Target, bacterial peptide methionine sulfoxide reductase: MEWLTALNTYPHGYSEAWFDGRRYGVTRHRHVQGRAETFYAERLGGQDVISCNVYHTHVPLLKPCEMSAEKVIDFLIRSRPITTA

Starting antibody Fv, numbered sequentially along each chain: VH: EVQLQESGPSLVKPSQTLSLTCSVTGDSIINYELSWIRKFPGNKLEYMGYIFNKENILYHPSLKSRISITRDTSKNQYYLQLNSVTTEDTATYYCARNHGKYWGQGTSVTVSS VL: DIVLTQSPATLSVTPGDSVSLSCRASQSILRLLHWYQQKSHESPRLLIKYAKKSLSGIPSRFSGSGSGTDFTLSINSVETEDFGMYFCQQRLTLPTTFGGGTKLEIK

Here is the predicted structure of the unmutated complex.
């Protein structure tokens, strides 16, 4: 799954990313011993938000909170986590 | 149109198990997260935990040793068990879905001898 | 756990007044702050998501603001139906937590 591979490039906790030339604040948190996650991103200085839960079942399920799954997946695949040393 | 309704006893004795049911109508419970939340006397709200399915259940750490959240998809119902209750468990108990968009009406539970 | 502190605990006003209710987080929660109203004998009602996004059907006199640690729910020209409890909730980390509430009551 391309979006799951992309999700896994994000560190847990707070990070930042580039998406469409804009900077986003991002959080990724694990729950239930890693069987569930929350992913949230917001455009810094703007209104855009990305929010979903991921349930790591036999087939991983991505459940958006307030937007289409397409929008969440597009963010995951095309955003670029800002690398920290 | 989804509707949630809590049911169960209004009075439970200390040391017993509190058992509540959340009945869901208007939609299937499959692939949805359901939360249990309670409101204490004094208007304090506490998130108790959620269930998505058998593999994805989260409990508030302070309750983990005595709480169980389960579901029955054939009955479209969720269940809350809270073991070894004390008077501090006296509260109104709610089930809620869609991150707090849908709430049941709540059921008042008193723990008293 | 992320602690949310709501102030004031009680706000006594006359209908027609405009008010601001505060919610402060113990650490940054970005915009992951939601507001609920709960009237007597009712279930909580979600008013605002993501600090500023009103749900459909919520009167325009309700608005939210803030980011990070400081958040405000504003009610412009309070109506008699607005009296009750108001809670903030963070959903950045689980278990989600609620503020202690602000009681909006008639003066």
């Amino acid at each position: 799954m391309e979006w799951l591979t992309a999700l896994n490039t994000y560190p847990h906790g707070y990070s930042e990313a580039w998406f469409d030339g804009r900077r986003y604040g991002v959080t990724r948190h694990r729950h239930v011993q890693g069987r569930a996650e929350t992913f949230y991103a917001e455009r810094l200085g703007g209104q855009d938000v990305i929010s979903c839960n991921v349930y790591h079942t036999h087939v991983p399920l991505l459940k958006p909170c307030e937007m289409s799954a397409e929008k969440v997946i597009d963010f995951l695949i095309r955003s670029r986590p800002i690398t920290t040393a | 149109e989804v509707q949630l309704q809590e049911s169960g006893p209004s009075l439970v004795k200390p040391s017993q198990t509190l058992s509540l049911t959340c009945s869901v109508t208007g939609d299937s419970i499959i692939n949805y997260e359901l939360s249990w939340i309670r409101k204490f006397p004094g208007n304090k709200l506490e998130y108790m935990g959620y269930i998505f399915n058998k593999e994805n259940i989260l409990y508030h750490p302070s309750l983990k040793s005595r709480i169980s959240i389960t579901r029955d998809t054939s009955k479209n119902q969720y269940y809350l068990q809270l073991n070894s209750v004390t008077t501090e468990d006296t509260a109104t108990y709610y089930c809620a879905r869609n991150h707090g968009k849908y709430w049941g009406q709540g059921t008042s539970v008193t723990v008293s001898s | 756990d992320i602690v949310l502190t709501q102030s004031p605990a009680t706000l006594s006003v006359t209908p027609g007044d405009s008010v601001s209710l505060s919610c402060r987080a113990s650490q940054s929660i970005l915009r992951l702050l939601h507001w609920y109203q709960q009237k007597s004998h009712e279930s909580p009602r979600l008013l605002i998501k993501y600090a500023k996004k009103s749900l459909s059907g919520i009167p325009s006199r309700f608005s939210g603001s803030g980011s990070g640690t400081d958040f405000t729910l504003s009610i412009n020209s309070v109506e008699t139906e607005d009296f009750g409890m108001y809670f903030c909730q963070q959903r950045l980390t689980l278990p989600t937590t609620f503020g202690g509430g602000t009681k909006l009551e008639i003066k």

All structures and outcomes were computed rather than measured, with each effect judged by comparing the scores of predicted interfaces.

## Round 1

The starting design received heavy p.Tyr32Gln, p.Glu55Arg and p.Asn56Phe. Heavy Tyr32 had no steady contact, Glu55 made a backbone hydrogen bond to target Arg35, and heavy Asn56 lay against target Arg35 and Tyr55.

The variant was superior by the score, and all three substitutions were kept. Heavy Phe56 additionally covered target Ala36 and Thr57, while heavy Tyr50 gained contacts with target His31 and Tyr55. Heavy Gln32 grazed target Lys63, and heavy Arg55 retained the backbone bond. Broader aromatic packing may have outweighed the new positive charge beside target Arg35.

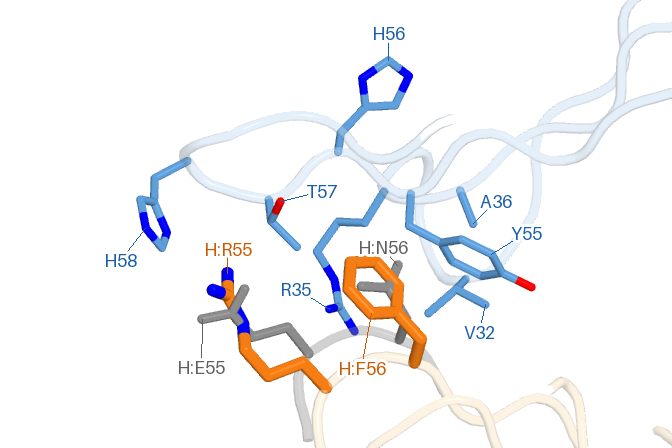
Heavy p.Asn56Phe and p.Glu55Arg near target Arg35, Tyr55 and Thr57, with old side chains gray, new ones orange and target residues blue. Each close-up shows one of several predicted models, with close polar atoms joined by dashes; only those that persist from model to model count as bonds in the text.

## Round 2

Heavy p.Glu33Asn shortened and neutralized a side chain hydrogen-bonded to target Asn53 and Tyr55, while heavy p.Leu58His replaced one resting on target His31.

By the score, the pair was far inferior to the best design so far, and no reliable pose emerged. Asparagine may have been too short to preserve the glutamate's bonds, although neither substitution was tested alone.

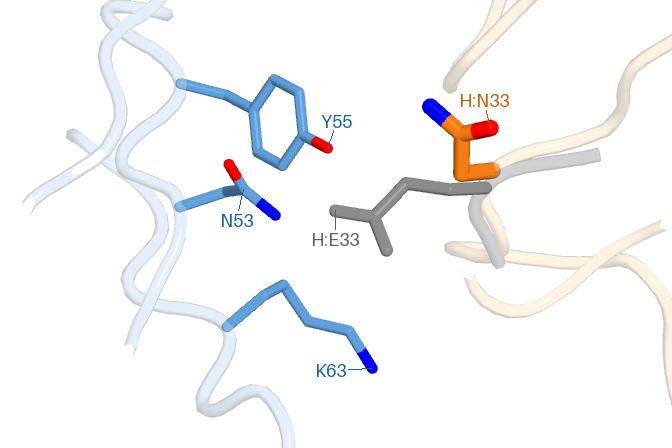
Heavy p.Glu33Asn with target Asn53, Tyr55 and Lys63.

## Round 3

Heavy p.Phe56Asn removed the ring covering target Arg35, Ala36, Tyr55 and Thr57. Light p.Arg31Lys replaced an arginine that formed a salt bridge with target Glu42 and bonded to the target backbone at Arg43 and Gly46.

This variant proved far inferior by the score and could not be placed confidently. Lysine keeps the charge but lacks arginine's spread of hydrogen-bond donors, which may have compounded the loss of the ring.

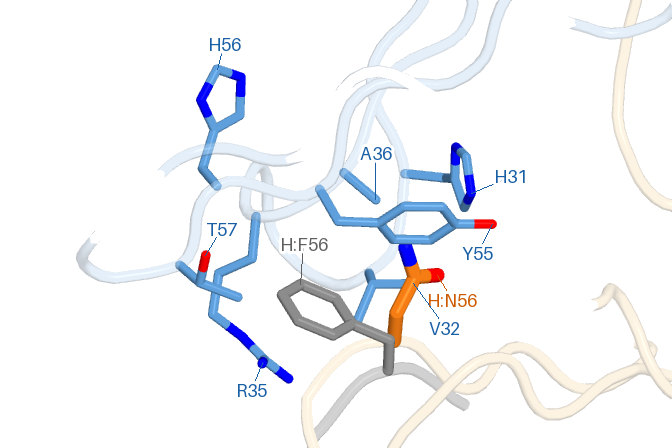
Heavy p.Phe56Asn, overlaid on the earlier pose, near target Arg35 and Tyr55.

## Round 4

Heavy p.Phe52Gly was combined with light p.Leu32Phe and p.Tyr50Trp. Heavy Phe52 had contacted target Tyr55 and Leu61. Both light residues had touched target Tyr40, and light Tyr50 also met target Val49 and Glu66 and hydrogen-bonded to target Ser51.

The result was far inferior by the score, with an uncertain pose. Glycine plausibly left a cavity, while the larger light-chain rings may have crowded target Tyr40.

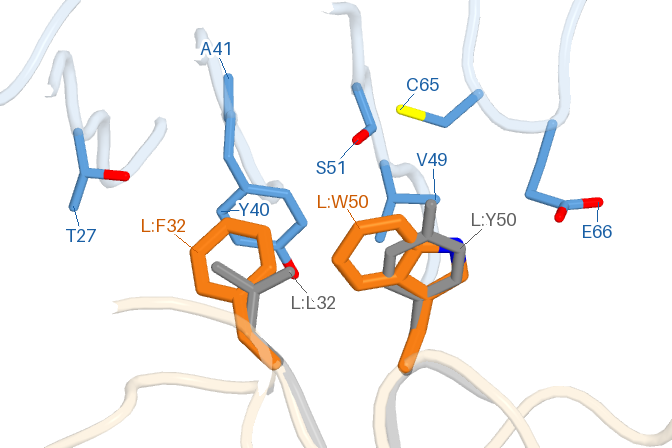
Light p.Tyr50Trp and p.Leu32Phe, overlaid on the earlier pose, near target Tyr40 and Ser51.

## Round 5

Heavy p.Phe52Leu and p.Phe56Tyr altered two rings resting on target Tyr55. Light p.Tyr50Arg replaced the ring that met target Tyr40 and Ser51.

The combination was far inferior by the score. Heavy Tyr56 added bonds to the target backbone at His56 and Thr57, but heavy Leu52 lost target Leu61. Light Arg50 formed a salt bridge with target Glu66 while giving up target Tyr40 and Ser51. The new polar contacts apparently did not repay the lost packing.

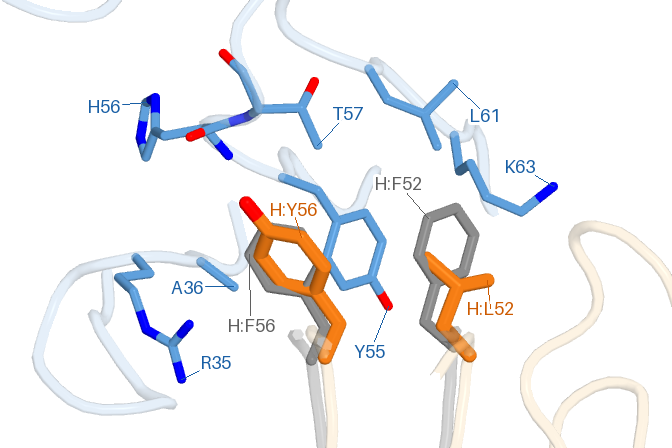
Heavy p.Phe56Tyr and p.Phe52Leu with target Tyr55, Thr57 and Leu61.

## Round 6

Heavy p.Lys101Met and light p.Lys52Ser replaced two lysines. The first had no steady partner, and the second only brushed target Gln47.

This design was superior by the score and became the best design so far. Heavy Met101 lay against target Glu66, which also gained a hydrogen bond from heavy Asn98, and light Ser52 bonded to target Gln47. These gains probably outweighed the lost contacts of heavy Asn31 and His99 with target Lys63 and Cys65.

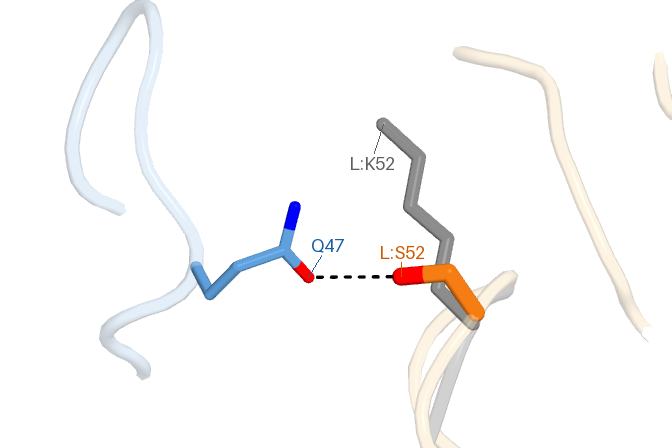
Light p.Lys52Ser beside target Gln47.

## Round 7

Heavy p.Gln32Phe changed a residue that grazed target Lys63, and heavy p.Phe56Asn removed the ring lying over target Arg35 and Tyr55.

The variant came out far inferior by the score and lacked a dependable pose. A ring at heavy position 32 seemingly could not stand in for the one at 56.

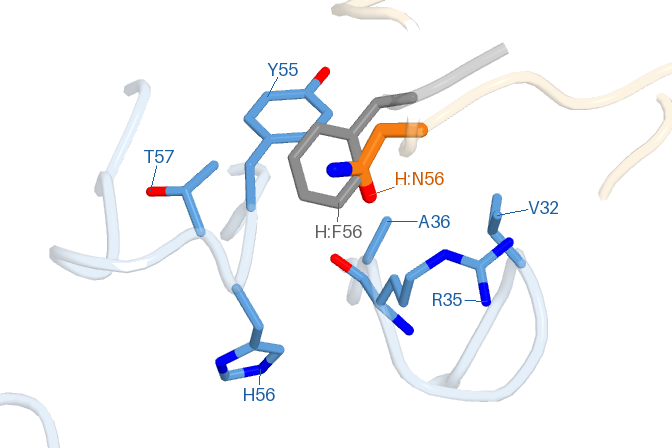
Heavy p.Phe56Asn with target Arg35, Ala36, Tyr55 and Thr57.

## Round 8

The substitutions were heavy p.Asn31Gly and p.Arg55Asn with light p.Leu32Ile. Heavy Asn31 had skimmed target Leu61 and Lys63, heavy Arg55 had a backbone bond to target Arg35, and light Leu32 rested on target Tyr40.

By the score, this set was far inferior. The new residues kept most of those contacts, and the like-charge pairing with target Arg35 disappeared, so local contacts explained little. Heavy Tyr50 and Leu58 both lost target His31, suggesting an indirect cost.

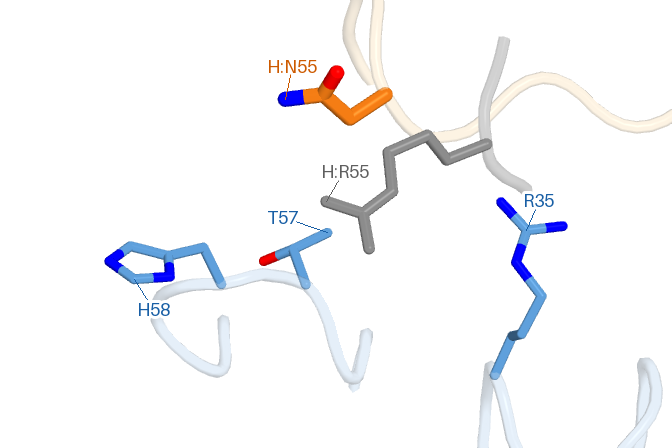
Heavy p.Arg55Asn near target Arg35, Thr57 and His58.

## Round 9

Heavy p.Ile57Arg accompanied light p.Leu32Val and p.Leu92Met. Heavy Ile57 had only brushed target Val32, whereas light Leu32 met target Tyr40 and light Leu92 met target Thr27 and His29.

The design was far inferior by the score, and its placement was unreliable. Reshaping both leucines may have spoiled the fit against the target's strands, though the added charge could also have contributed.

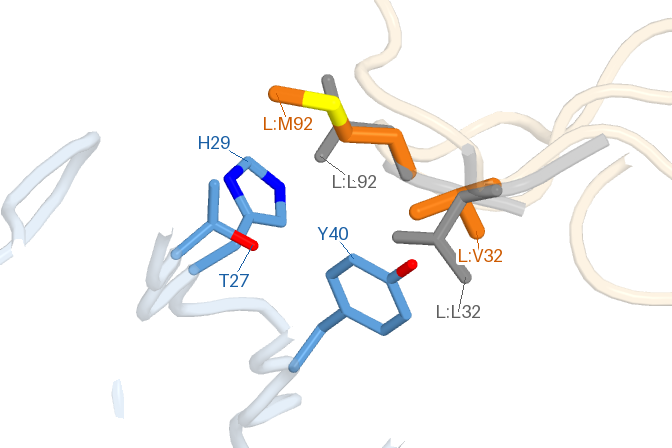
Light p.Leu92Met and p.Leu32Val with target Thr27, His29 and Tyr40.

## Round 10

Heavy p.Leu34Trp altered a position without steady contact, and heavy p.Phe56Asn removed the ring on target Arg35 and Tyr55. Light p.Lys53Gln replaced a lysine that touched target Val49 and bonded to the backbone of target Gln47.

Together they were far inferior by the score, yielding no trustworthy pose. Beyond the missing ring, the bulky tryptophan may have disturbed the heavy domain's own packing.

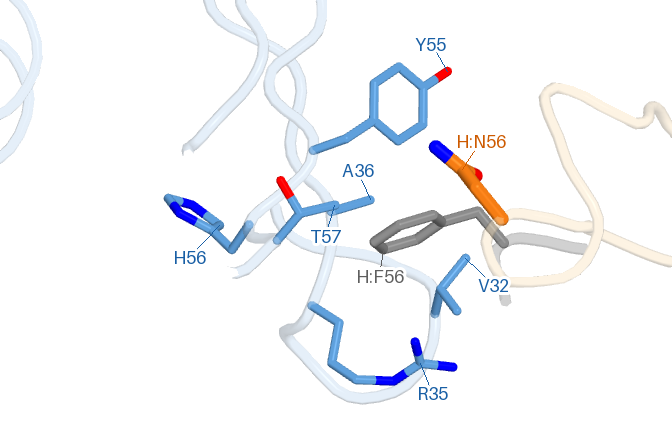
Heavy p.Phe56Asn, overlaid on the earlier pose, beside target Ala36, Tyr55 and Thr57.

## Round 11

Heavy p.Phe52Trp enlarged the ring on target Tyr55 and Leu61. Light p.Arg31Leu and p.Ser52Arg replaced, respectively, the salt-bridge partner of target Glu42 and a hydrogen-bond partner of target Gln47.

This variant was far inferior by the score, and its pose remained unresolved. Leucine cannot form a salt bridge, and the two larger side chains may have fitted poorly.

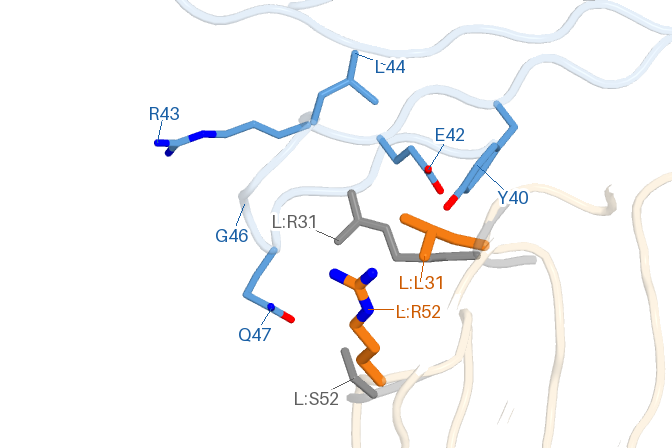
Light p.Arg31Leu and p.Ser52Arg, overlaid on the earlier pose, near target Glu42 and Gln47.

## Round 12

Light p.Leu30Phe, p.Arg31Lys and p.Leu32Asn changed consecutive CDR-L1 residues. The first had touched target Tyr14, Thr27 and Tyr40, the second paired with target Glu42, and the third lay on target Tyr40.

The outcome was inferior by the score. Light Phe30 exchanged target Thr27 for Glu42, and light Asn32 still met target Tyr40. Light Lys31 made backbone bonds but no salt bridge, a plausible cost. Elsewhere, target Glu66 gained a salt bridge with light Arg91 but lost its bond to heavy Asn98.

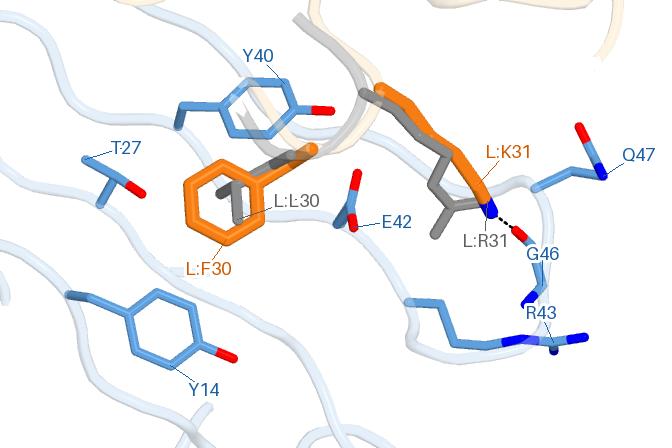
Light p.Arg31Lys and p.Leu30Phe with target Tyr14, Tyr40 and Glu42.

## Round 13

Heavy p.Phe56Asn and light p.Lys53Gln were tried as a pair. The phenylalanine had covered the patch around target Tyr55, and the lysine had engaged target Gln47 and Val49.

The pair was far inferior by the score. The antibody adopted a different pose, with heavy Asn56 grazing target Arg78 and Arg80 and light Gln53 lacking a steady partner. The original side chains probably helped set the orientation, and the tryptophan of round 10 was not needed for a large decline.

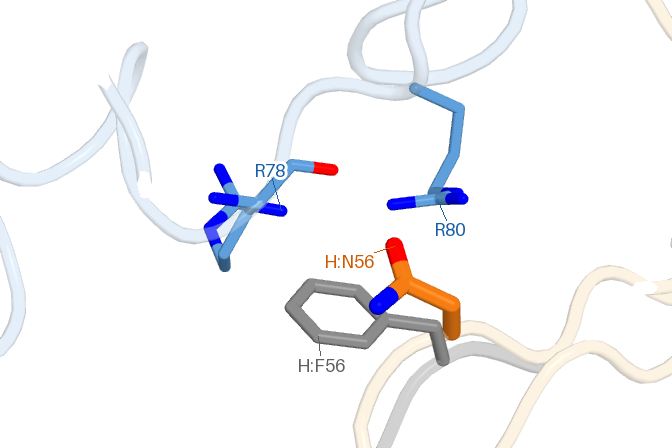
Heavy p.Phe56Asn near target Arg78 and Arg80, with the earlier binder overlaid on the new pose.

## Round 14

Heavy p.Tyr50Phe joined light p.Lys49Arg and p.Lys53His. Heavy Tyr50 had hydrogen-bonded to target His31, light Lys49 formed a salt bridge with target Glu66, and light Lys53 contacted target Gln47 and Val49.

Superior by the score, this became the best design so far. Heavy Phe50 settled on target Tyr55, light Arg49 kept the salt bridge, and light His53 bonded to target Glu42 while lying against target Gln47 and Val49. Heavy Arg55 also reached target Thr57 and His58, and heavy Phe52 reached target Lys63. These additions likely outweighed losses such as the heavy-chain contacts with target His31.

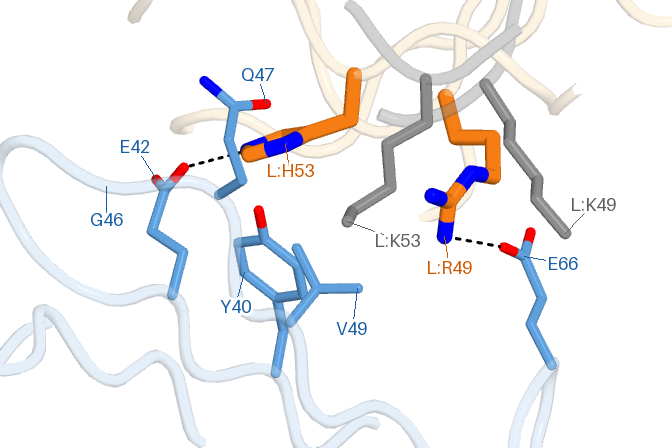
Light p.Lys53His and p.Lys49Arg with target Glu42, Gln47, Val49 and Glu66.

## Round 15

Heavy p.Asn98Gln lengthened a side chain bonded to the backbone of target Cys65. Light p.His53Arg replaced the histidine contacting target Glu42, Gln47 and Val49.

By the score, the variant was inferior. Heavy Gln98 kept its bond, and light Arg53 formed a salt bridge with target Glu42 while still reaching both other partners. The contacts did not explain the decline.

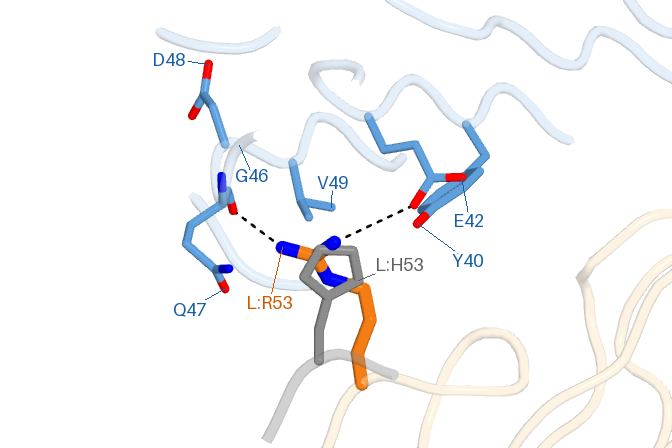
Light p.His53Arg near target Glu42, Gln47 and Val49.

## Round 16

Light p.Leu30Phe, p.Arg31Tyr and p.Leu32Arg were introduced together. Both leucines had touched target Thr27, light Leu32 also met target Tyr40, and the arginine paired with target Glu42.

This set proved far inferior by the score. Light Phe30 added target Tyr14 and light Arg32 met target Thr38 and Tyr40, but light Tyr31 merely grazed target Tyr40. Losing the salt bridge to target Glu42, and another between heavy Glu33 and target Lys63, probably contributed.

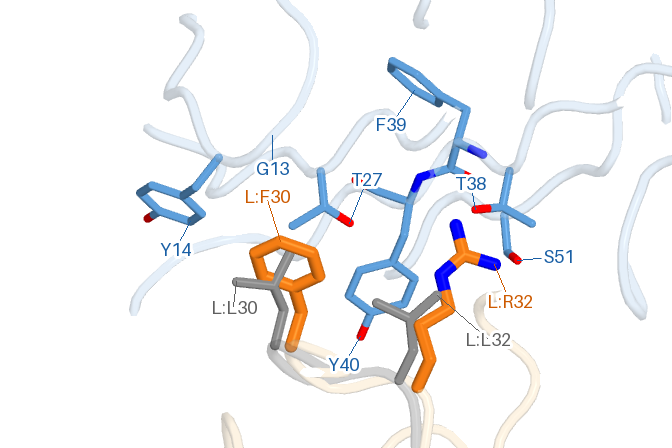
Light p.Leu32Arg and p.Leu30Phe with target Tyr14, Thr27, Thr38 and Tyr40.

## Round 17

The light chain received p.Leu32Gln, p.Arg91Lys and p.Thr93Ile. The leucine had rested on target Thr27 and Tyr40, the arginine brushed target Thr38, and the threonine touched target His29 and His31.

The result was inferior by the score. Light Lys91 remained marginal, light Gln32 lost target Thr27, and light Ile93 lost target His29. Thinner packing along this strand was the likely cost.

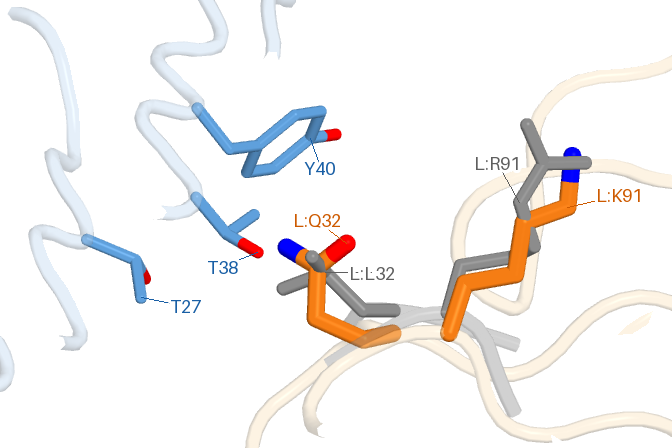
Light p.Leu32Gln and p.Arg91Lys near target Thr27, Thr38 and Tyr40.

## Round 18

Heavy p.Asn53Ala trimmed a residue that skimmed target Thr57 and Leu61. Light p.Tyr50Ser removed a ring that lay on target Tyr40 and hydrogen-bonded to target Ser51.

The pair was inferior by the score. Light Ser50 still touched target Tyr40 but apparently was too short to reach target Ser51. Heavy Ala53 grazed only target Leu61, and heavy Arg55 lost target Thr57 and His58, so either substitution could have been responsible.

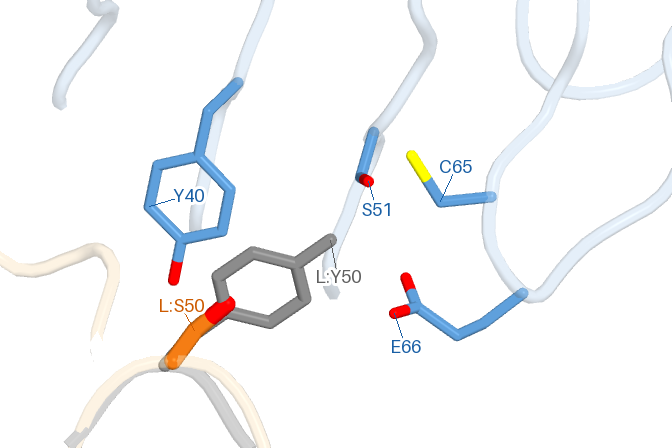
Light p.Tyr50Ser with target Tyr40, Ser51 and Glu66.

## Final design

The overall best design, from round 14: VH: EVQLQESGPSLVKPSQTLSLTCSVTGDSIINQELSWIRKFPGNKLEYMGFIFNKRFILYHPSLKSRISITRDTSKNQYYLQLNSVTTEDTATYYCARNHGMYWGQGTSVTVSS VL: DIVLTQSPATLSVTPGDSVSLSCRASQSILRLLHWYQQKSHESPRLLIRYASHSLSGIPSRFSGSGSGTDFTLSINSVETEDFGMYFCQQRLTLPTTFGGGTKLEIK

It carried heavy p.Tyr32Gln, p.Tyr50Phe, p.Glu55Arg, p.Asn56Phe and p.Lys101Met, with light p.Lys49Arg, p.Lys52Ser and p.Lys53His. It was far superior to the starting design by the score, and its interface was predicted with confidence.

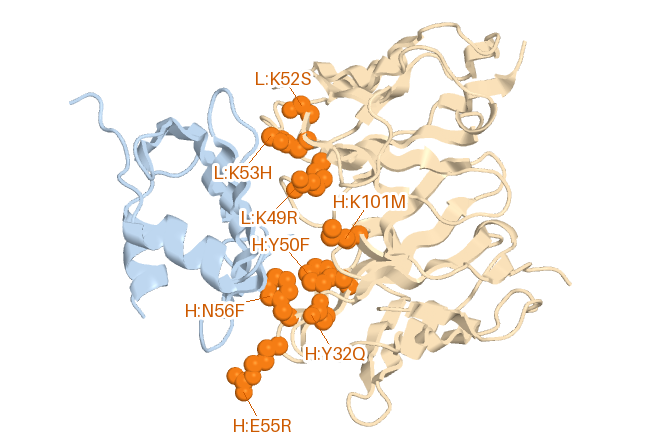
The final complex, with the target pale blue, the binder pale orange and side chains that differ from the start as orange spheres.

## What the predictions favored

Because substitutions always came in groups, preferences at single positions remained inferences. On the heavy chain, the predictions favored phenylalanines at 50, 52 and 56 around target Tyr55. They also favored heavy Glu33, which bonded to target Asn53 and Tyr55 and paired with target Lys63, and heavy Arg55, long enough to reach target His58.

The target's acidic residues were best met by light Arg31 and His53 at target Glu42, and by light Arg49 and heavy Met101 at target Glu66. Light Tyr50 supplied both a ring for target Tyr40 and a hydroxyl for target Ser51. Medium-sized side chains at light Leu30, Leu32, Leu92, Thr93 and Leu94 covered target Thr27, His29, His31 and Tyr40.

The predictions disfavored combinations that shortened heavy Glu33, replaced heavy Phe52 or Phe56, or altered light Arg31, Leu32 or Tyr50, even conservatively. They gave no support to trading established aromatic packing for extra hydrogen bonds or salt bridges.